# Substitutions in a nanobody against a Bacillales FeS cluster biogenesis protein

The target was an FeS cluster biogenesis domain-containing protein from Bacillales. Its site combined helices rich in acidic residues with strands carrying a mixture of nonpolar, polar and basic side chains.

Target sequence: MNSETYIDFIFARKAADSGFSQEIDSLLAELFPSKRISWYLDEKVSEGADVVIAEIKGMSPFQNEDEAIEFIEQRAGDTFWEYLQGYKIFIYPNKRGCGSCGTH

Starting nanobody (VHH) sequence: QVQLVESGGGMVQPGGSLRLSCAASGFEIFVSGMSWVRRAPGKGPEWVSTIRGIFGITSYAESVEGRFTISRDNAKNTLYLQMNSLKPEDTALYYCAKTYPEMRRIRYLYWGQGTQVTVSS

In silico complex, binder last:
């Protein structure tokens, strides 16, 4: 089952010299190993913090937001939760297995 | 190694004030979720307050809102709880905790040993 999947994350850490987008990229690759999910990272600096906004798009087996949350809570490690500041999740499932059920 | 050390507890009369401190080491409180939790005699743990993320978003239990203020000093890596207008029912062992406010739950990862607050006339 494949669902159009849109996830936004906001990550932050205490500002450092470099590498936050690269670290977030690695965390997301570990969290979402599927080739059908990709992301764009927008890095910002805000008053002593490095901030990354991740826009994640693709196709997933999630049927709803709760399934996506459950998956993330099961797979994500401590560093992901350390950095996570906020999220939005939108799941648009396809109709399962029947393009012509009922003569419509 | 993560360590949390609370201090600042003591005895105070009703209406009094105390400021609790929690010195953290092994992680940066600036970007973490940090909570105060209390345990009154004969009762289970009660969440008191949380400060979370780089934006320092705060929240409070209804029983303490307007009287308690959570704050932090990021340079000292120290969490505070300013407790004003104290009541006998605030008597408890107060713990600070490092938390992850996950998507549907708060996960408490590390606790200090607690500091005793006693409010009595």
């Amino acid at each position: 089952m494949n669902s159009e999947t849109y996830i936004d994350f906001i990550f932050a850490r205490k500002a450092a010299d470099s590498g936050f987008s690269q670290e977030i990229d690695s965390l997301l690759a570990e969290l979402f190993p599927s080739k059908r999910i990709s992301w764009y990272l927008d890095e910002k600096v805000s008053e002593g913090a490095d901030v990354v906004i991740a826009e994640i798009k693709g196709m997933s087996p999630f049927q709803n937001e709760d399934e996506a949350i459950e998956f993330i809570e099961q797979r994500a490690g401590d560093t992901f939760w350390e950095y996570l500041q906020g999220y939005k999740i939108f799941i648009y499932p396809n109709k399962r297995g029947c393009g012509s059920c009922g003569t419509h | 190694q993560v360590q949390l050390v609370e201090s600042g507890g003591g005895m105070v009369q009703p209406g009094g004030s105390l400021r609790l401190s929690c010195a953290a080491s092994g992680f940066e409180i600036f970007v973490s979720g940090m909570s105060w939790v209390r345990r009154a005699p004969g009762k289970g743990p009660e969440w008191v307050s949380t400060i979370r993320g780089i934006f320092g978003i705060t929240s409070y239990a209804e029983s303490v809102e307007g009287r308690f203020t959570i704050s932090r000093d990021n340079a000292k890596n120290t969490l505070y709880l300013q407790m004003n207008s104290l009541k006998p029912e605030d008597t408890a062992l107060y713990y600070c905790a490092k938390t992850y406010p996950e998507m549907r739950r708060i996960r408490y990862l590390y606790w200090g040993q607690g500091t005793q607050v006693t409010v009595s006339s």

All structures and rankings here were computed, so they describe predicted binding and not measurements. Residues are numbered sequentially along each chain, without an antibody numbering scheme. Each candidate carried one substitution in the baseline, meaning the best nanobody design up to that point.

## 1. Y100E

Y100E, in CDR3, ranked lower than the starting design and was dropped. The nanobody's Tyr100 had rested against target Asp78, Trp81 and Glu82 and hydrogen-bonded to the Asp78 backbone. The glutamate candidate could not be placed reliably on the target, probably because it exchanged a packing ring for a negative charge beside two acids.

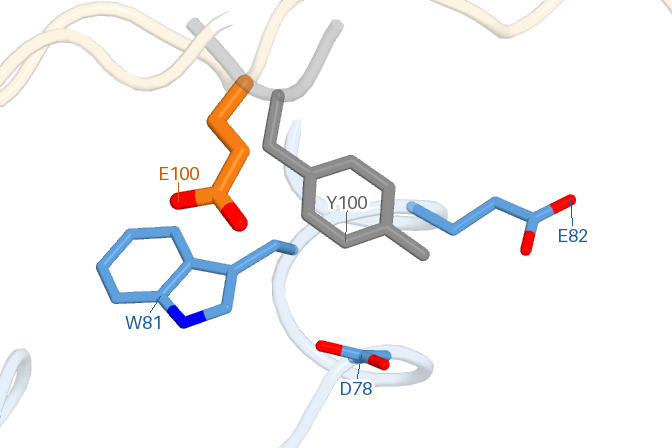
Y100E beside target Asp78, Trp81 and Glu82, with the old side chain in gray, the new one in orange and target residues in blue. Each close-up shows one of several predicted models, with close polar atoms joined by dashes; the text goes by what most predictions agree on, which may be fewer bonds.

## 2. R107A

The CDR3 substitution R107A also ranked lower, leaving the baseline unchanged. Arg107 had formed a salt bridge with target Asp78, which alanine cannot make. Loss of that charge pair is the likely cause, although the modelled complex was too uncertain to show it.

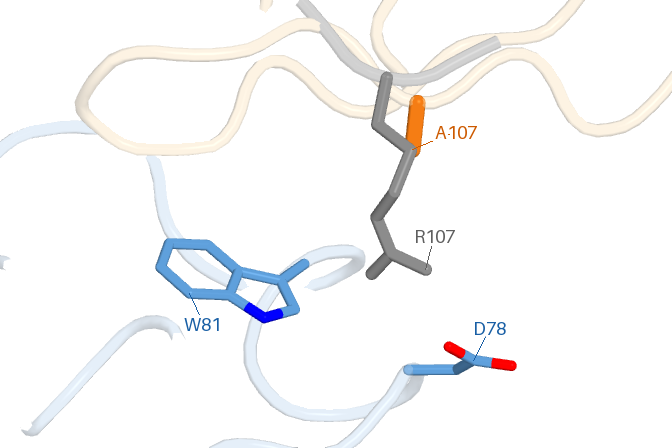
R107A with target Asp78 and Trp81.

## 3. R104D

R104D, in the same loop, ranked below the baseline. Arg104 had lain against target Ile69 and made a backbone hydrogen bond to target Glu73. No dependable binding geometry emerged for aspartate, which offers little packing surface and was plausibly repelled by the acidic helix.

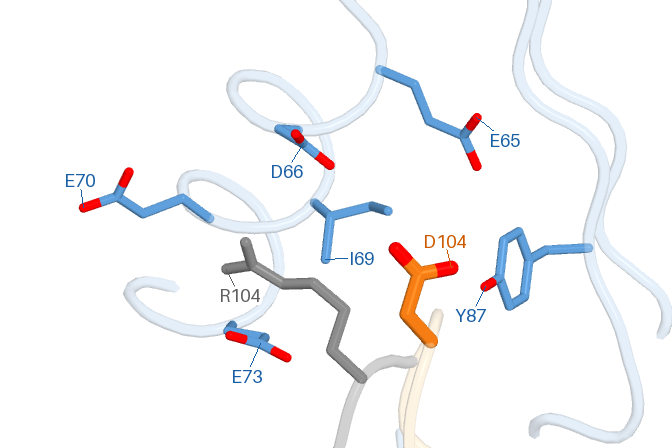
R104D among target Glu65, Asp66, Ile69, Glu70 and Glu73.

## 4. R107E

With R107E the nanobody ranked lower, and the starting design stayed. The substitution reversed the charge that had paired with target Asp78, and the candidate's position on the target was uncertain. Together with the alanine result, this suggested that the salt bridge helped the starting interface.

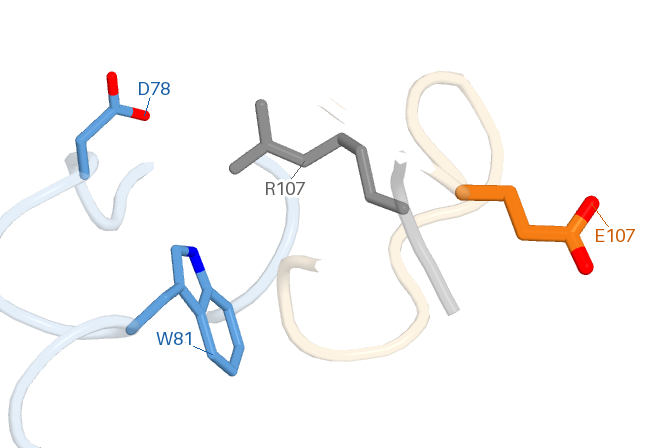
R107E laid onto the baseline's pose, near target Asp78 and Trp81.

## 5. R104L

The R104L candidate ranked lower and was set aside. Leucine might have replaced arginine's nonpolar contact with target Ile69, but it gave no trustworthy complex. Hydrophobic character alone was apparently not enough on this acidic stretch.

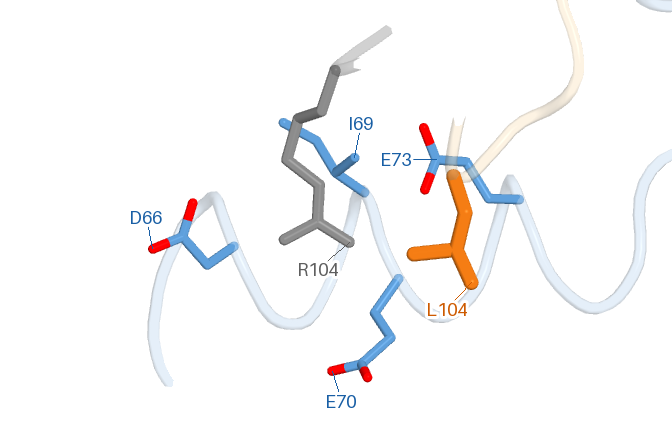
R104L superimposed on the baseline's pose, with target Asp66, Ile69, Glu70 and Glu73.

## 6. R104K

R104K ranked about level with the baseline, so arginine was retained. Lys104 preserved the contact with target Ile69 and the backbone hydrogen bond to Glu73, and added a salt bridge to target Asp66. That bridge brought no clear gain, but a long, flexible, positive side chain seemed an adequate replacement.

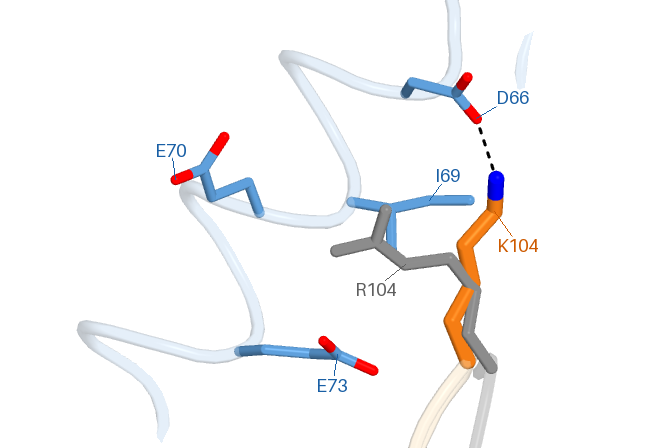
R104K beside target Asp66, Ile69, Glu70 and Glu73.

## 7. I54T

In CDR2, I54T ranked lower and was not kept. Ile54 had packed against target Ala12 and made a backbone hydrogen bond to target Gln85, whereas the threonine candidate had no well-defined placement. Threonine has the same backbone groups, so its smaller, more polar side chain was the more likely problem.

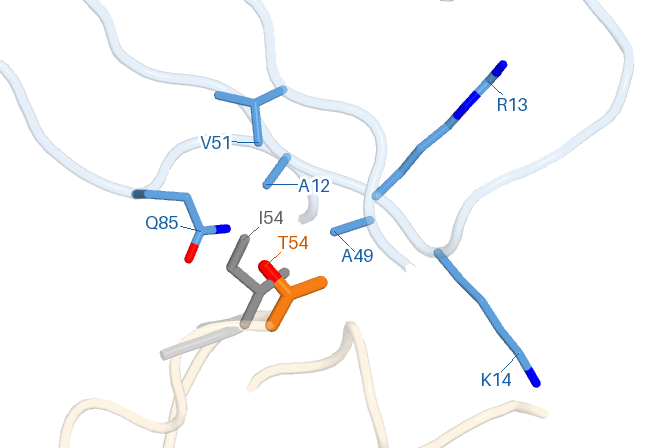
I54T with target Ala12, Arg13, Lys14, Ala49, Val51 and Gln85.

## 8. R104W

R104W ranked below the baseline, which again kept its arginine. The prediction was too uncertain to say whether the contacts with target Ile69 and Glu73 survived. Like leucine, tryptophan offers nonpolar surface without a positive charge, and its rigid bulk may have been an added burden.

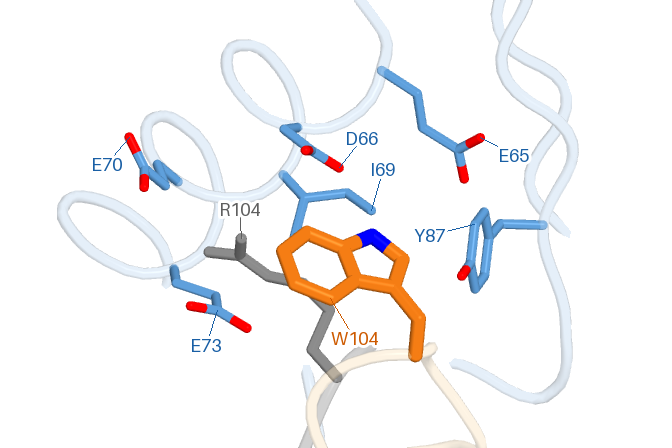
R104W among target Glu65, Asp66, Ile69, Glu73 and Tyr87.

## 9. E102K

E102K, in CDR3, ranked higher and became the baseline. Glu102 had touched target Trp81 while holding its negative charge close to target Glu73. Lys102 packed against both residues, and Glu73 also gained a packing contact from the nanobody's Met103 and a salt bridge from its Arg105. Relieving the repulsion probably let the loop settle more closely against the helix.

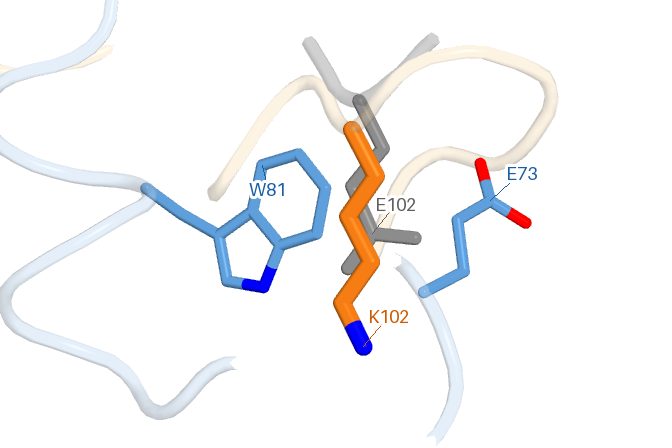
E102K beside target Glu73 and Trp81.

## 10. R104D

Made again with Lys102 present, R104D ranked far lower. In this baseline Arg104 formed a salt bridge with target Asp66 as well as its contacts with Ile69 and Glu73. Aspartate once more gave no reliable complex, suggesting that the nearby lysine could not compensate for an acid facing Asp66.

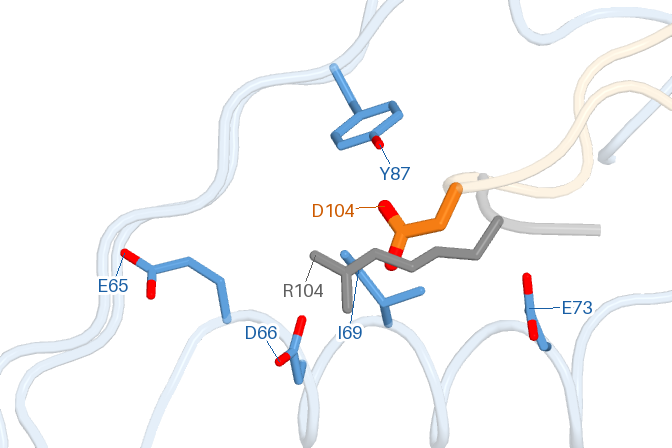
R104D with target Glu65, Asp66, Ile69, Glu73 and Tyr87.

## 11. M103L

The CDR3 substitution M103L ranked far below the baseline. Met103 had nestled among target Phe9, Ile69, Ile72, Glu73, Trp81 and Tyr87, with a backbone hydrogen bond to Glu73. Leucine is also hydrophobic, yet this candidate could not be positioned with confidence. The largely nonpolar pocket may need methionine's reach and unbranched, flexible shape.

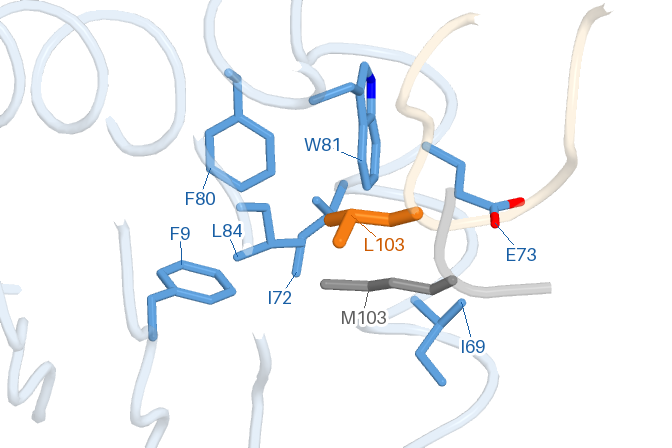
M103L laid onto the baseline's pose, among target Phe9, Ile69, Ile72, Phe80, Trp81 and Leu84.

## 12. M103V

M103V likewise ranked far lower, and methionine stayed. The modelled binding geometry was unreliable, but valine is shorter and branches next to the backbone, so it would probably leave much of the target pocket empty. Both substitutions pointed to shape mattering alongside hydrophobicity.

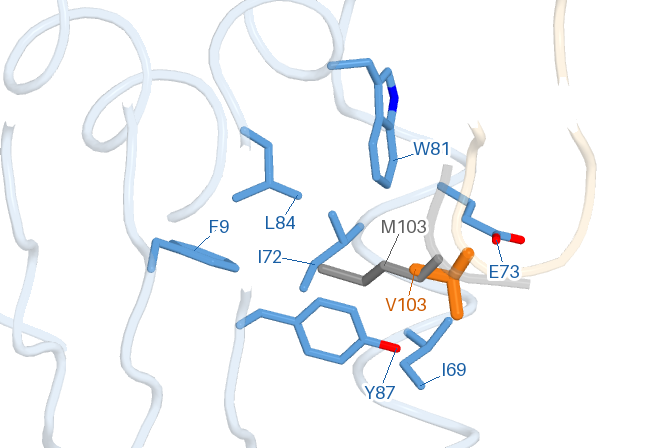
M103V with target Phe9, Ile69, Ile72, Trp81, Leu84 and Tyr87.

## 13. Y100R

The Y100R candidate ranked higher, and Arg100 joined Lys102 in the baseline. Tyrosine had packed against target Asp78, Trp81 and Glu82. Arginine gave up the Glu82 contact, kept the other two and formed a salt bridge with Asp78. Since glutamate here had ranked lower, the position seemed to favor packing surface combined with a complementary charge.

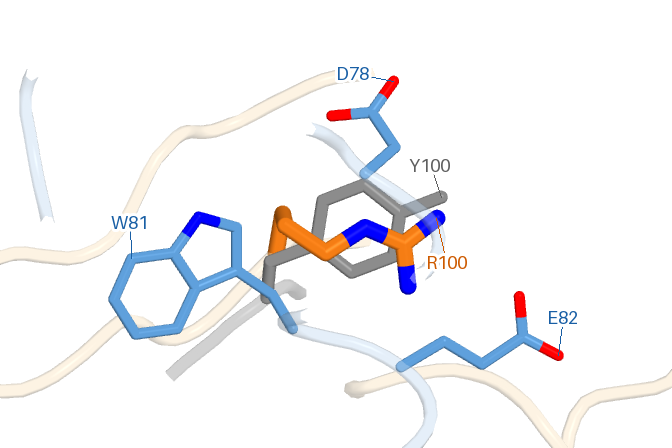
Y100R beside target Asp78, Trp81 and Glu82.

## 14. F55D

F55D, in CDR2, ranked far lower and was discarded. Phe55 had lain against target Ala12 and Gln85 on the strands, and aspartate left the nanobody without a convincing placement. A short carboxylate would lose the ring's packing and would probably be costly to withdraw from water against these uncharged residues.

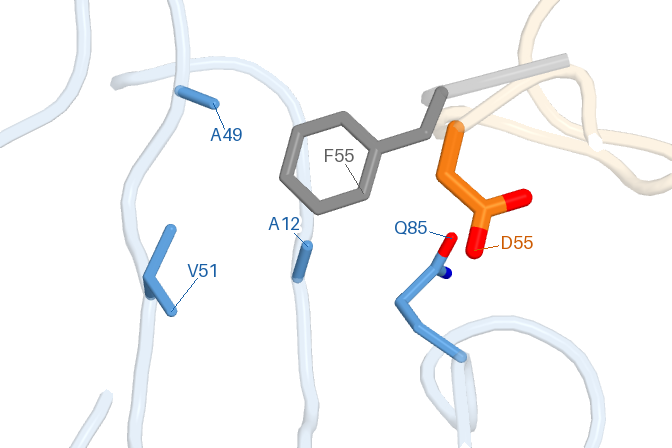
F55D superimposed on the baseline's pose, with target Ala12, Ala49, Val51 and Gln85.

## 15. R52L

With R52L, also in CDR2, the design ranked far below the baseline. Arg52 had donated hydrogen bonds to the backbone of target Trp81 and Leu84. Leucine's side chain has no donors, and losing those bonds may explain why no dependable complex was predicted.

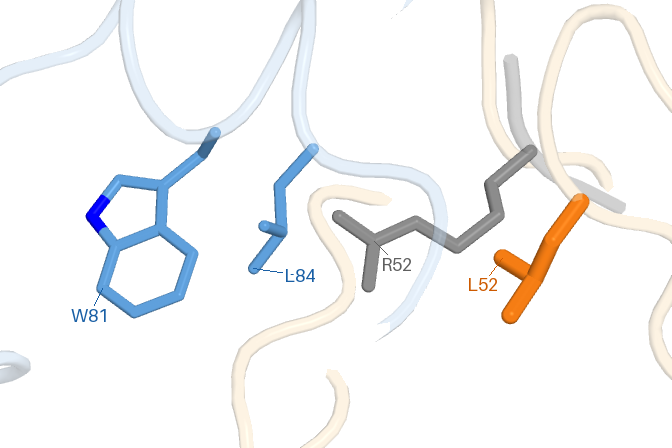
R52L near target Trp81 and Leu84.

## 16. V31K

In CDR1, V31K ranked higher and was carried forward. Val31 had packed against target Lys14, whereas Lys31 only grazed target Glu82, and the salt bridge between the nanobody's Glu28 and target Lys14 was lost. These contacts do not explain the gain, though longer-range attraction to the acidic surface is a possibility.

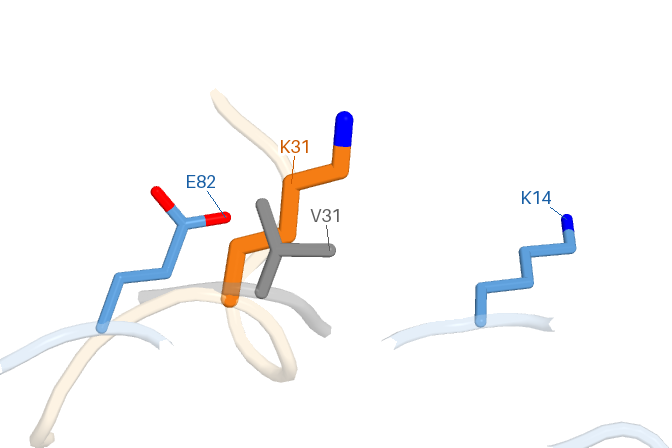
V31K with target Lys14 and Glu82.

## 17. F55L

F55L ranked above the baseline and replaced it. Phe55 had by now been touching target Ala12, Ala49 and Gln85. Leu55 exchanged Ala49 for Val51 and added a backbone hydrogen bond to Gln85. Elsewhere in the nanobody, Ile54 reached target Arg13 and Met103 gained a backbone hydrogen bond to target Tyr87, while Lys102 lost its hydrogen bond to the target's Glu73 backbone. Unlike aspartate, leucine reduced the bulk while staying nonpolar, which may have seated CDR2 better on the strands.

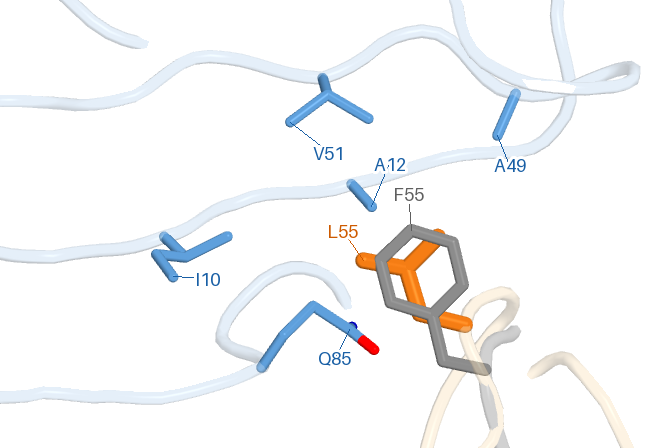
F55L among target Ile10, Ala12, Ala49, Val51 and Gln85.

## 18. R104K

On this baseline R104K left the ranking essentially unchanged and was not adopted. Arg104 had bridged to both target Glu65 and Asp66. Lysine kept the Asp66 bridge, the Ile69 packing and the backbone hydrogen bond to Glu73. The nanobody's Lys31 gained packing against target Glu82 and its Lys102 regained the bond to the Glu73 backbone, while its Ile57 lost contact with target Gln85. These shifts apparently balanced out.

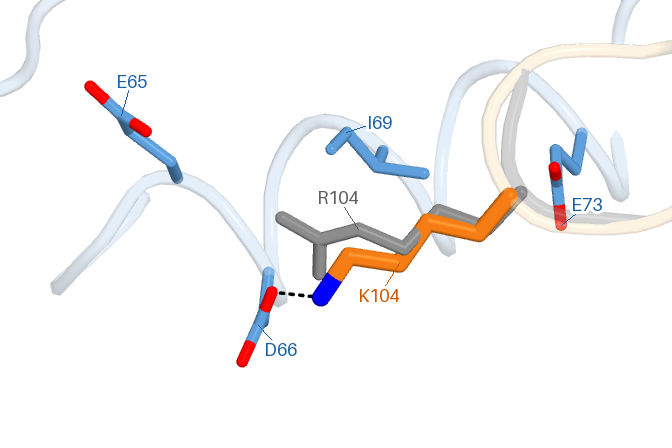
R104K beside target Glu65, Asp66, Ile69 and Glu73.

## 19. K102F

The K102F candidate ranked far lower, so lysine remained. Lys102 had packed against target Glu73 and Trp81, but the phenylalanine complex was too uncertain to read contacts from. A ring could in principle pack against Trp81, so the loss of positive charge or an awkward shape may have been responsible.

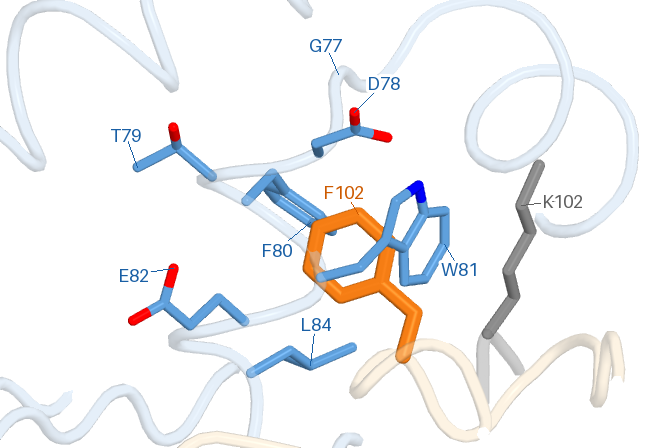
K102F laid onto the baseline's pose, near target Asp78, Phe80, Trp81, Glu82 and Leu84.

## The final design and what the predictions favor

The best design was candidate 17, carrying V31K+F55L+Y100R+E102K. It ranked far higher than the starting nanobody, and its interface was predicted with confidence.

Final sequence: QVQLVESGGGMVQPGGSLRLSCAASGFEIFKSGMSWVRRAPGKGPEWVSTIRGILGITSYAESVEGRFTISRDNAKNTLYLQMNSLKPEDTALYYCAKTRPKMRRIRYLYWGQGTQVTVSS

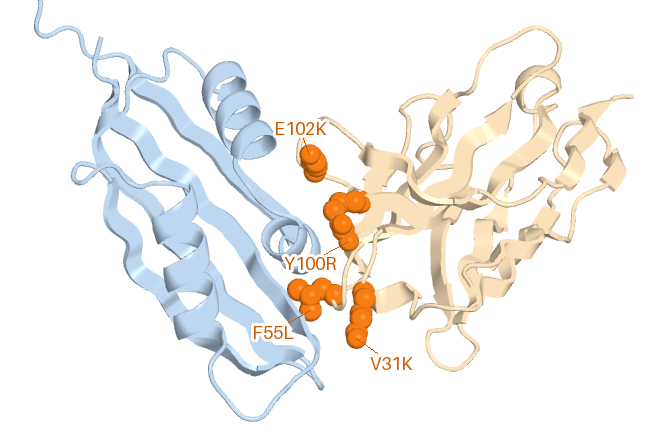
The whole final complex, with the target in pale blue, the nanobody in pale orange and side chains that differ from the start as orange spheres.

The predictions favor a CDR3 with a hydrophobic anchor surrounded by positive charge. The anchor was Met103, which in the final model occupied a pocket lined by target Phe9, Ile69, Ile72, Trp81, Leu84, Tyr87 and Ile89. Around it, they favor arginine at 100 facing target Asp78, lysine at 102 against target Glu73 and Trp81, and arginine or lysine at 104 reaching over target Ile69 to Asp66. The nanobody's Arg105 also paired with Glu73 but was never varied. Its Arg107 mattered in the starting design, although it was not among the final contacts.

In CDR2, the predictions favor nonpolar side chains against the target's strands, with isoleucine at 54 and leucine over phenylalanine at 55, together with Arg52 to hydrogen-bond to the target backbone. Lysine at 31 in CDR1 is also preferred, for reasons the contacts left unclear.

For predicted binding, the things to avoid in the nanobody are acids at 100, 102, 104 or 107, nonpolar replacements for the basic residues at 52, 102, 104 or 107, branched side chains at 103, and small polar or acidic ones at 54 and 55.